# A nanobody against a Prymnesiophyceae glutaredoxin domain-containing protein

Target, a glutaredoxin domain-containing protein from Prymnesiophyceae: MTWALLGLLVGSSHALHVSHVPHRFTPRSTRCGAPLLTASPTNLEETISQTVSKDQVVIWSKSWCPYSAQVKALFDDMSQPWTAIELDERDDGEQLQVALLAMTQQRTVPNVFIAGRHLITKDLCDLRDTPQPARSAKLDKWLLEGPPPPTAM

Starting nanobody (VHH), 123 residues: QVQLVESGGGLVQAGGSLRLSCAASGRTSSIVTMGWFRQAPGKERESVAAIFVGNGNTHYADSVKGRFTISRDNSKNTVYLQMNSLKPEDTAVYYCAARVIGVRGLIPTWDYWGQGTQVTVSS

Folding the sequences together gives this model.
């Protein structure tokens, strides 16, 4: 149910009425599950690095994810263009997510990169919670210099 | 390794223009961003402008927006800073810097720096 973000919530929580699960459950969350093919994490890591280095703000996302939508809106409110990669709309999405975990220690979406550097969830939340005009000023500095490296809490 | 060499600094009157160049050599295929920093006497070094090599997008400090333009010659691994409408407060040593692609931890830093070129704007 990777894209079961329904605008229509008839019976809502469960528009997938009587949804017949496949013959077999995956024991773990069935969200975002796909067979891991042959791609090695190293090749995908290079792809990710090239992708995040080409744009100022890159959001690894799933099209149904409300938290990803909130992050997109945050950057829209700052008039900052962004590029999203919708992992649920790609054949290699699960493998990319595994590679993102290896590179960033974050498995979840939205997974955000600013100026090629991974933005940890704490810093993303701090940006969201910073009032204007300081929020836009902080982002501008990050776009010029990169966000600070992650620090231990 | 990446080496950066700046040129084009000098003395100019307020309101004038100057163009800085920065030639990159060495392992230039790893460069993802090039930029300009400046440091005035007694002040901390500050970022001025950056250009993303992949898409050509640019970003500027507020103090130079509308007056400075960063650009890149793809064929020569050279970035330029066109500085127009110069003010005495633009007087500083200007440094070219580069960030290289970093897979481990994805912590881009400004890894390579040039020696700097002096820009002096007389009032």
């Amino acid at each position: 149910m990777t894209w079961a973000l329904l605008g229509l919530l008839v019976g809502s929580s469960h528009a997938l009425h009587v949804s017949h699960v496949p013959h077999r459950f995956t024991p773990r969350s069935t969200r975002c599950g796909a067979p891991l093919l042959t791609a090695s994490p190293t090749n995908l890591e290079e792809t990710i690095s090239q992708t995040v280095s080409k744009d100022q703000v890159v959001i690894w996302s799933k099209s149904w994810c409300p938290y990803s939508a909130q992050v997109k809106a945050l950057f829209d409110d700052m008039s900052q263009p962004w590029t999203a990669i919708e992992l649920d709309e790609r054949d290699d999405g699960e493998q990319l997510q595994v590679a993102l975990l290896a590179m960033t220690q974050q498995r979840t979406v939205p997974n955000v990169f600013i100026a090629g550097r991974h933005l940890i969830t704490k810093d993303l939340c701090d940006l969201r919670d910073t009032p204007q005009p300081a929020r836009s000023a902080k982002l501008d500095k990050w776009l010029l210099e990169g966000p600070p490296p992650p620090t231990a809490m | 390794q990446v080496q950066l060499v700046e040129s084009g600094g000098g003395l100019v009157q307020a309101g004038g223009s100057l163009r800085l160049s920065c030639a990159a050599s060495g392992r230039t295929s790893s460069i993802v961003t090039m930029g300009w920093f400046r440091q005035a006497p007694g002040k901390e070094r500050e970022s001025v402008a950056a250009i993303f090599v992949g898409n050509g997008n640019t970003h500027y400090a507020d103090s130079v927006k509308g007056r400075f333009t960063i650009s890149r010659d793809n064929s020569k691994n050279t970035v330029y800073l066109q500085m127009n409408s110069l003010k005495p407060e633009d007087t500083a040593v200007y440094y070219c810097a580069a960030r290289v692609i970093g897979v481990r931890g994805l912590i881009p830093t400004w890894d390579y720096w040039g020696q700097g070129t002096q820009v002096t704007v007389s009032s």

The site on the target combined helical residues around Glu45 to Ser53, Met103 and Asp140 to Glu145 with Phe113 on a strand and loops including Lys54 to Gln56 and Ala115 to Arg117. Both chains are numbered sequentially, without an antibody scheme.

All structures and effects on binding were computed, and none was measured. The starting nanobody, the first lead, could not be placed reliably on the target, so its residues had no assignable contacts.

## 1. V32P, A50M, V103I

This variant changed one small hydrophobic residue in each CDR. In the prediction, the mutations appeared to impair binding. No dependable pose emerged to explain why, and the starting design remained the current lead.

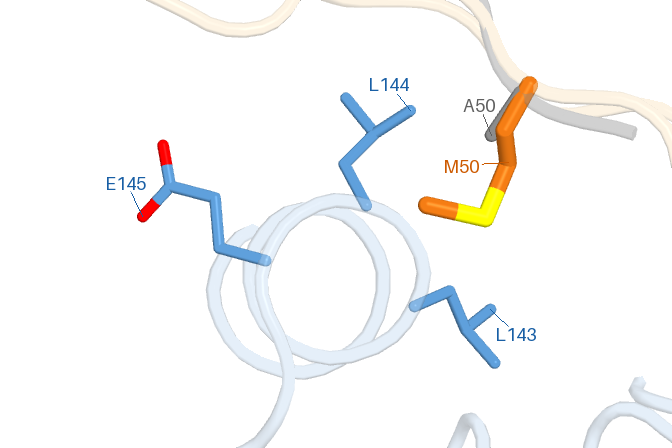
A50M is shown with target Leu143, Leu144 and Glu145, with the old side chain in gray, the new one in orange and target residues in blue. The close-ups each come from a single predicted structure, whose polar contacts are dashed; the text counts only contacts that most of the models share.

## 2. V32H, N55D, R99Q

These mutations made CDR1 more polar, put an acid in CDR2 and removed a positive charge from CDR3. Carrying them, the binder was expected to attach less firmly. Its placement stayed uncertain, so the loss could not be traced to charge.

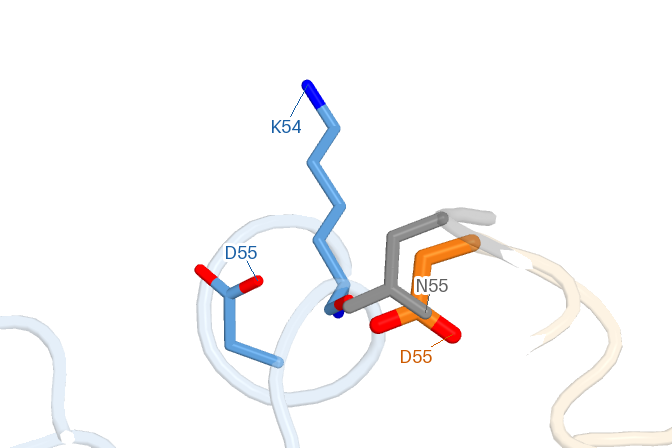
N55D is shown with target Lys54 and Asp55.

## 3. V32I, F52E, I107Y

Binder Val32 in CDR1 grew by one carbon, Phe52 in CDR2 became acidic, and Ile107 in CDR3 became aromatic. The modelled variant seemed to bind less strongly than the current lead. There were no trustworthy contacts to interpret.

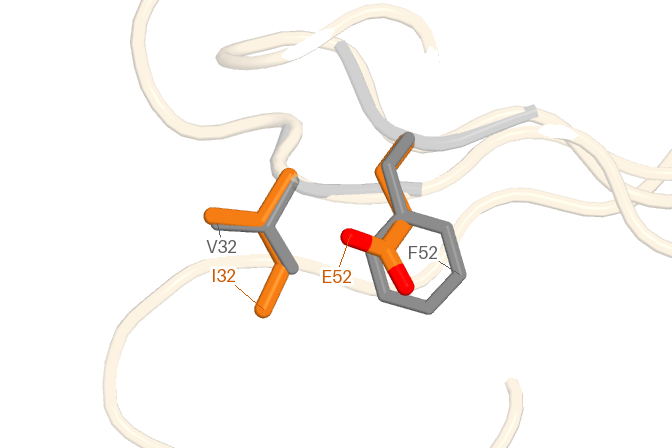
F52E and V32I are shown with the old binder laid onto the new pose and no target residue near enough to draw.

## 4. V32I, N55I, G102K

Here V32I came with a hydrophobic replacement for Asn55 in CDR2 and a lysine for Gly102 in CDR3. Predicted engagement with the target faded, and the complex was too uncertain to suggest a cause.

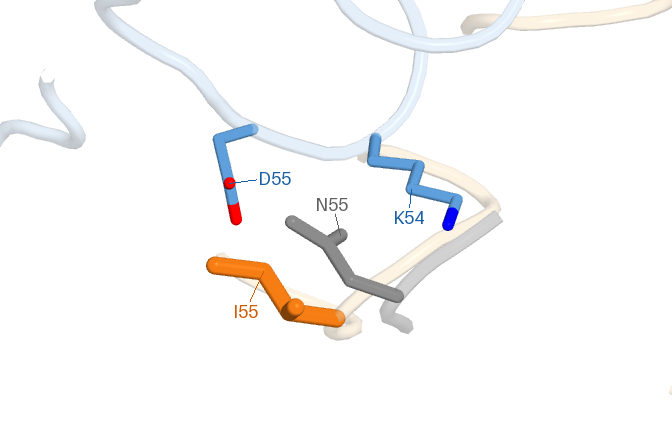
N55I is shown with target Lys54 and Asp55.

## 5. F52L, G105L

Leucine replaced both the aromatic Phe52 in CDR2 and the flexible Gly105 in CDR3. The pair was predicted to leave the nanobody less able to bind. Again, no settled orientation was found.

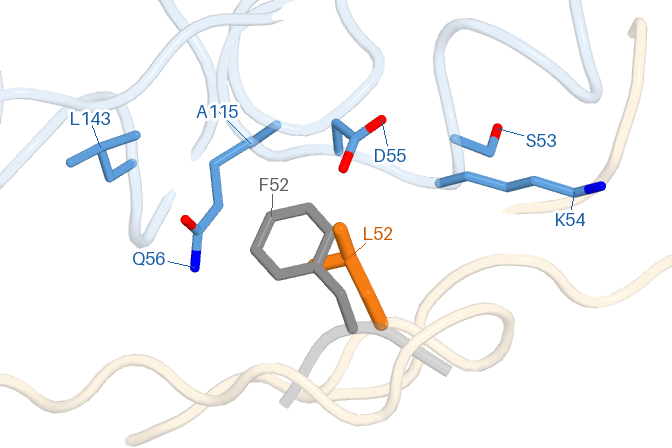
F52L is shown with target Ser53 to Gln56, Ala115 and Leu143.

## 6. R99K, P108E

Within CDR3, one base replaced another and a rigid proline became an acid. These mutations appeared to weaken computed binding, with no credible interface to account for it.

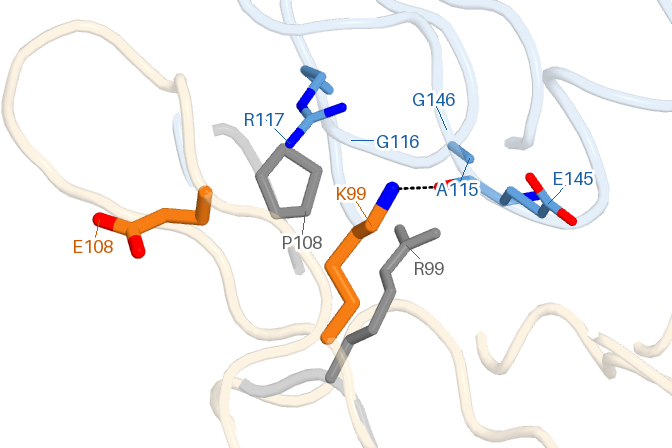
R99K and P108E are shown with target Ala115 to Arg117, Glu145 and Gly146.

## 7. F52T, I107K, P108I

Phe52 in CDR2 shrank to threonine, while CDR3 gained a lysine and traded its proline for isoleucine. With these changes, the binder was expected to hold the target less firmly. Its position remained unresolved, as did the reason.

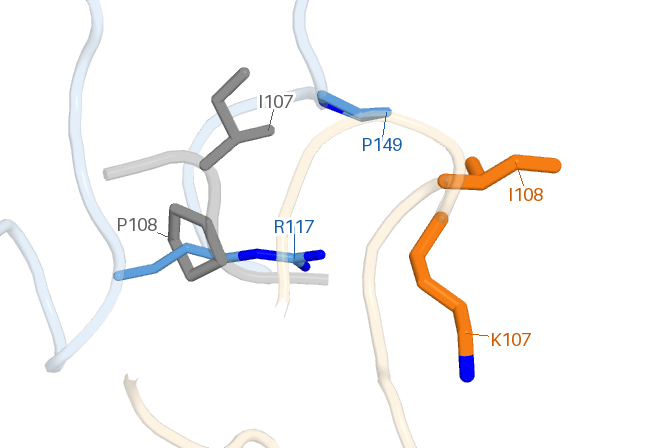
P108I and I107K are shown with target Arg117 and Pro149, with the old binder laid onto the new pose.

## 8. N55H, V103Q

Asn55 in CDR2 became histidine, and Val103 in CDR3 became a polar glutamine. It seemed from the prediction that this variant bound less strongly than the current lead, still the starting design. No reliable contacts explained the difference.

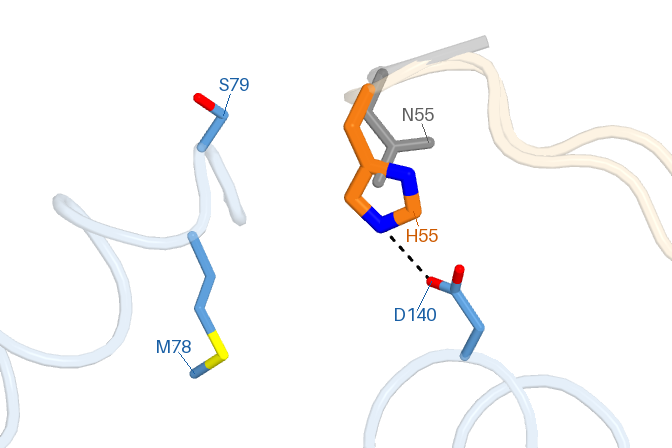
N55H is shown with target Met78, Ser79 and Asp140, with the old binder laid onto the new pose.

## 9. S30N, V32I, G102V

This variant enlarged Ser30 and Val32 in CDR1 and Gly102 in CDR3, none of which had known contacts. Predicted engagement intensified, and all three mutations were carried forward in a new lead.

A defined pose now emerged. Binder Ile32 rested against target Ser53 and Gly116, binder Val102 grazed target Arg117, and binder Asn30 made no consistent contact. Isoleucine may have filled a shallow surface while valine restricted the CDR3 backbone. However, V32I had also been in two losing variants, and no single mutation could be credited.

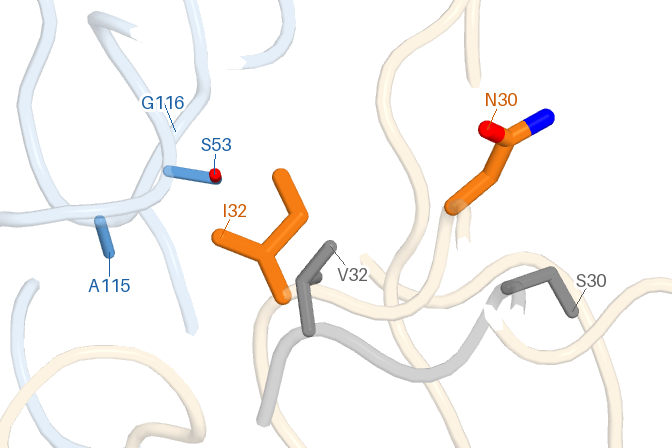
V32I and S30N are shown with target Ser53, Ala115 and Gly116.

## 10. A50Y, F52T, H59M

All three positions lay in CDR2. Ala50 had brushed target Leu144, Phe52 had lain against target Gln56 and Ala115, and His59 had covered target Leu143 and Leu144. The mutations appeared to impair predicted binding severely.

The defined pose was lost. Threonine probably could not replace the broad face of phenylalanine, and tyrosine may have crowded the space beside target Leu144, though these effects were not separated.

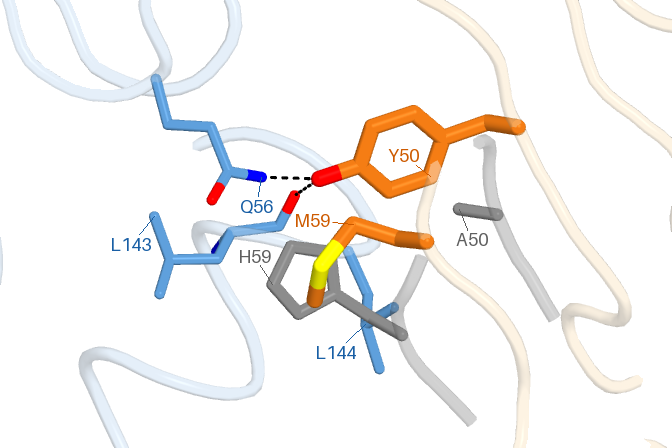
H59M and A50Y are shown with target Gln56, Leu143 and Leu144.

## 11. I101L, P108L

In CDR3, Ile101 had packed against target Ser49 and Gly116, while Pro108 had just reached target Arg117. Carrying leucine at both positions, the binder was expected to attach far less firmly.

It could no longer be placed with confidence. Isoleucine's β-branch and proline's ring both restrict the backbone, so removing them together may have unsettled the loop.

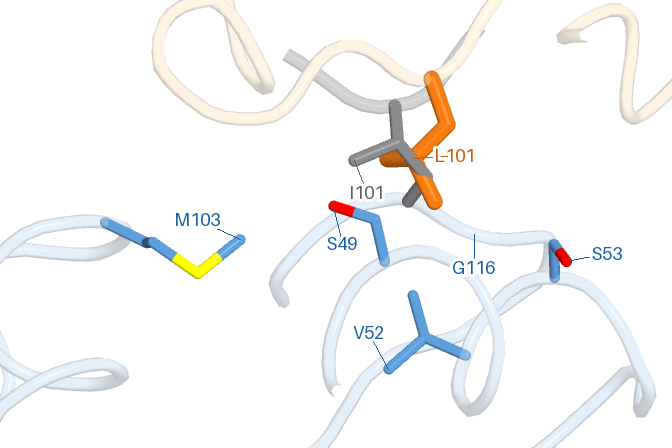
I101L is shown with target Ser49, Val52, Ser53, Met103 and Gly116.

## 12. L106F, I107M

Also in CDR3, Leu106 had lightly touched target Pro150, and Ile107 had leaned on target Arg117. The modelled variant seemed to bind about as strongly as the current lead, which was kept.

Neither new side chain held a steady contact, and binder Ile101 lost its packing against target Gly116. Those contacts apparently contributed little in this pose.

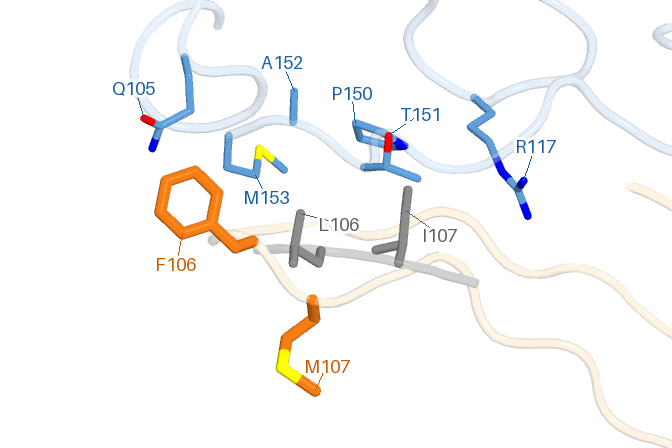
L106F and I107M are shown with target Gln105, Arg117 and Pro150 to Met153.

## 13. L106W, T109V

These CDR3 residues had made only glancing contacts, Leu106 with target Pro150 and Thr109 with target Arg117. Predicted engagement remained about steady, and the mutations were not retained.

Binder Trp106 spread across target Arg117, His118 and Pro148 to Pro150, while binder Val109 still only skimmed that arginine. The backbone of binder Ile107 gained a hydrogen bond to target Arg117, but binder Ile101 left target Gly116. Aromatic rings often stack well on proline, yet the added contact brought no clear benefit, perhaps because these prolines lay in a mobile tail.

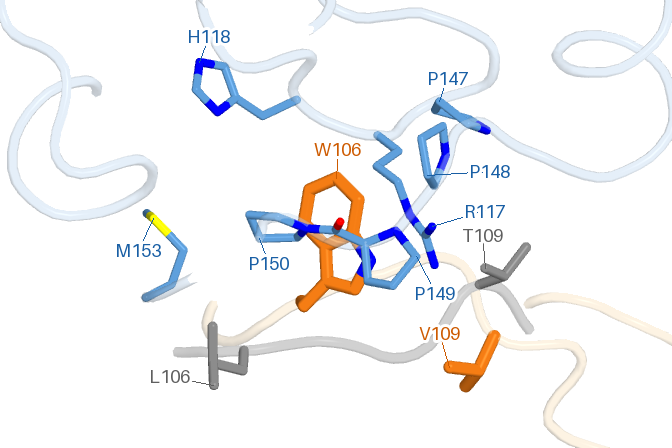
L106W and T109V are shown with target Arg117, His118, Pro147 to Pro150 and Met153.

## 14. I101F, W110E

In CDR3, Ile101 had contacted target Ser49 and Gly116, and Trp110 had hydrogen-bonded to the backbone of target Glu145. The variant was predicted to leave the nanobody less able to bind.

No reliable pose remained. Phenylalanine may have been too bulky for the isoleucine's place, and glutamate could not donate the indole's hydrogen bond, but neither explanation was tested alone.

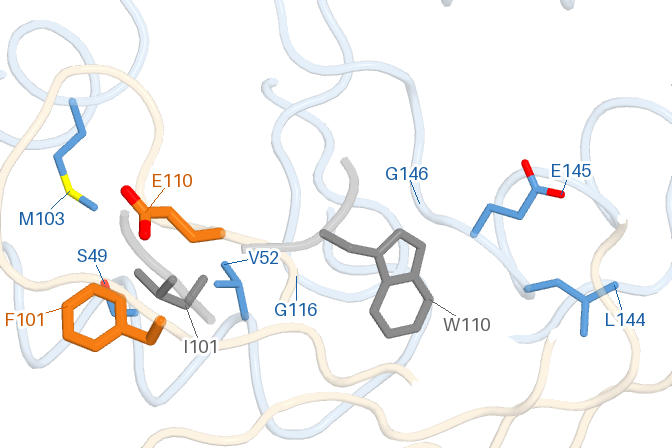
I101F and W110E are shown with target Ser49, Val52, Met103, Gly116 and Leu144 to Gly146.

## 15. F52G, I107V, D111S

Phe52 in CDR2 had covered target Gln56 and Ala115. In CDR3, Ile107 had rested on target Arg117, which binder Asp111 only just reached. Trimming all three appeared to impair computed binding greatly.

The complex became uncertain. Loss of the phenyl ring was a plausible cause, as in variant 10, although removing an acid near the target's arginine may also have mattered.

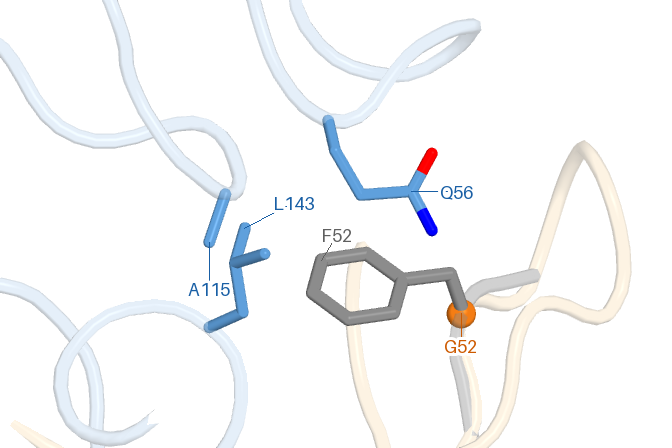
F52G is shown with target Gln56, Ala115 and Leu143, with the variant laid onto the earlier design's pose.

## 16. P108L, W110E

In CDR3, Pro108 had grazed target Arg117, and Trp110 had bonded to the backbone of target Glu145. Carrying both mutations, the binder was expected to attach far more firmly, and it became the current lead.

Neither new side chain made a steady contact with the target, and the gains lay elsewhere. Framework Phe37 now met target Glu145, while Val103 and Leu106 in CDR3 packed against target Glu45 and Met103, respectively. Binder Ile101 left target Ser49 and Gly116.

The pair probably acted indirectly, letting CDR3 settle differently. Each mutation had earlier lost alongside a substitution of binder Ile101, so either that isoleucine was important or the two mutations needed each other.

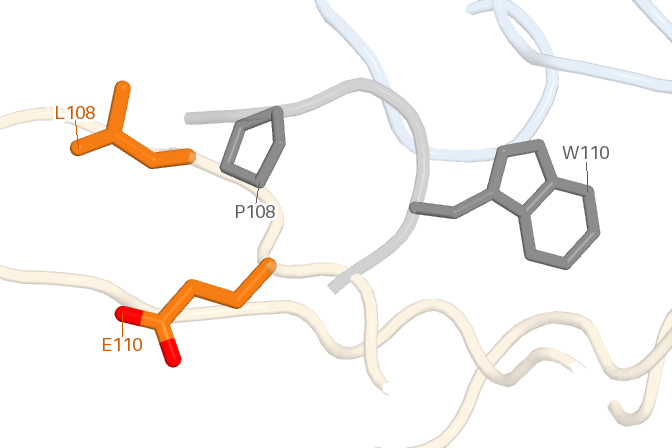
W110E and P108L are shown with the old binder laid onto the new pose and no target residue near enough to draw.

## 17. F52W, V103L, L106V

In the current lead, Phe52 in CDR2 lay across target Ser53 to Gln56 and Ala115. In CDR3, Val103 touched target Glu45 and Met103, and Leu106 touched target Met103 and Gln105. It seemed from the prediction that the variant bound far less strongly.

Binder Trp52 kept target Gln56 and Ala115 and reached Leu143, but lost Ser53 to Asp55. Binder Leu103 left the methionine and lay on target Glu45, Glu46 and Ser49, while binder Val106 kept only target Met103. Binder Asn55 gained a hydrogen bond to the backbone of target Lys54, and binder His59 switched its hydrogen bond from target Gln56 to Asp140. Binder Asp62 also came close to that acid. The larger side chains may have displaced the nanobody, spoiling its fit and bringing like charges together.

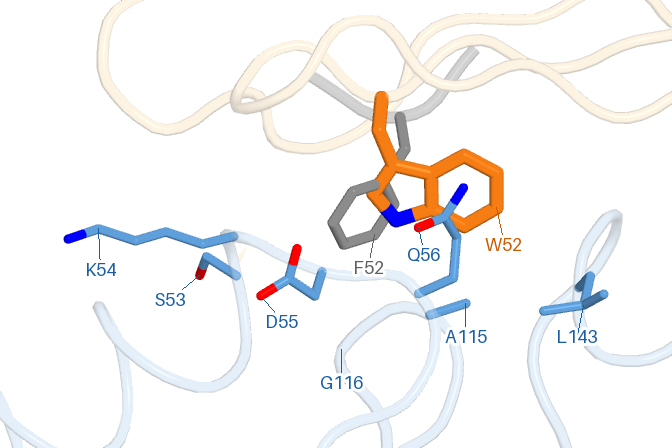
F52W is shown with target Ser53 to Gln56, Ala115, Gly116 and Leu143.

## The best design

Variant 16 was best overall, with a confidently modelled interface and far better predicted binding than the start. It carried S30N, V32I, G102V, P108L and W110E.

Final sequence: QVQLVESGGGLVQAGGSLRLSCAASGRTSNIITMGWFRQAPGKERESVAAIFVGNGNTHYADSVKGRFTISRDNSKNTVYLQMNSLKPEDTAVYYCAARVIVVRGLILTEDYWGQGTQVTVSS

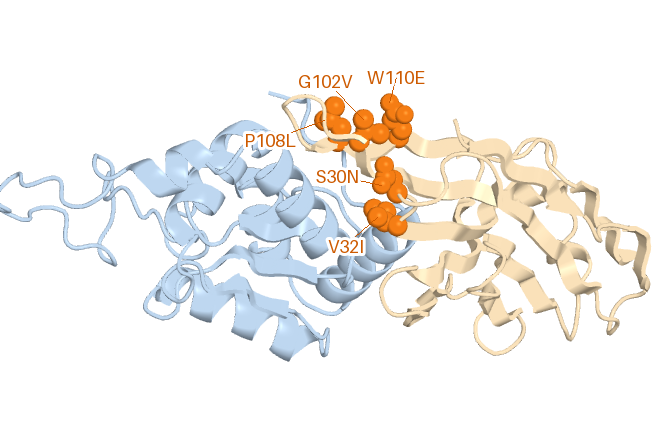
The whole final complex is shown with the target in pale blue, the binder in pale orange and side chains that differ from the start as orange spheres.

## What this target wants from a binder

The predictions favored phenylalanine at binder position 52, lying over target Ser53 to Gln56 and Ala115. Every variant that replaced it lost, though always with other mutations present. Around it, binder Asn55 and His59 supplied hydrogen bonds to target Gln56, binder Ile32 packed against target Ser53 and Gly116, and the small binder Ala50 fitted against target Leu144. Framework Phe37 and Ser47 met target Glu145.

In CDR3, the favored arrangement gathered the aliphatic Val103, Leu106 and Ile107 around target Met103, with the isoleucine adding a backbone hydrogen bond and reaching target Phe113. Target Arg117 took polar partners: a hydrogen bond from binder Thr109 and a salt bridge from binder Asp111. Binder Arg99 bonded to the backbone of target Glu145, despite lying near that arginine's like charge.

The predictions also favored binder Leu108 and Glu110 together, with Ile101 retained, probably for their effect on loop shape. They gave no clear reward for extra packing on the target's proline-rich tail, and they disfavored combinations that stripped or enlarged the central packing residues.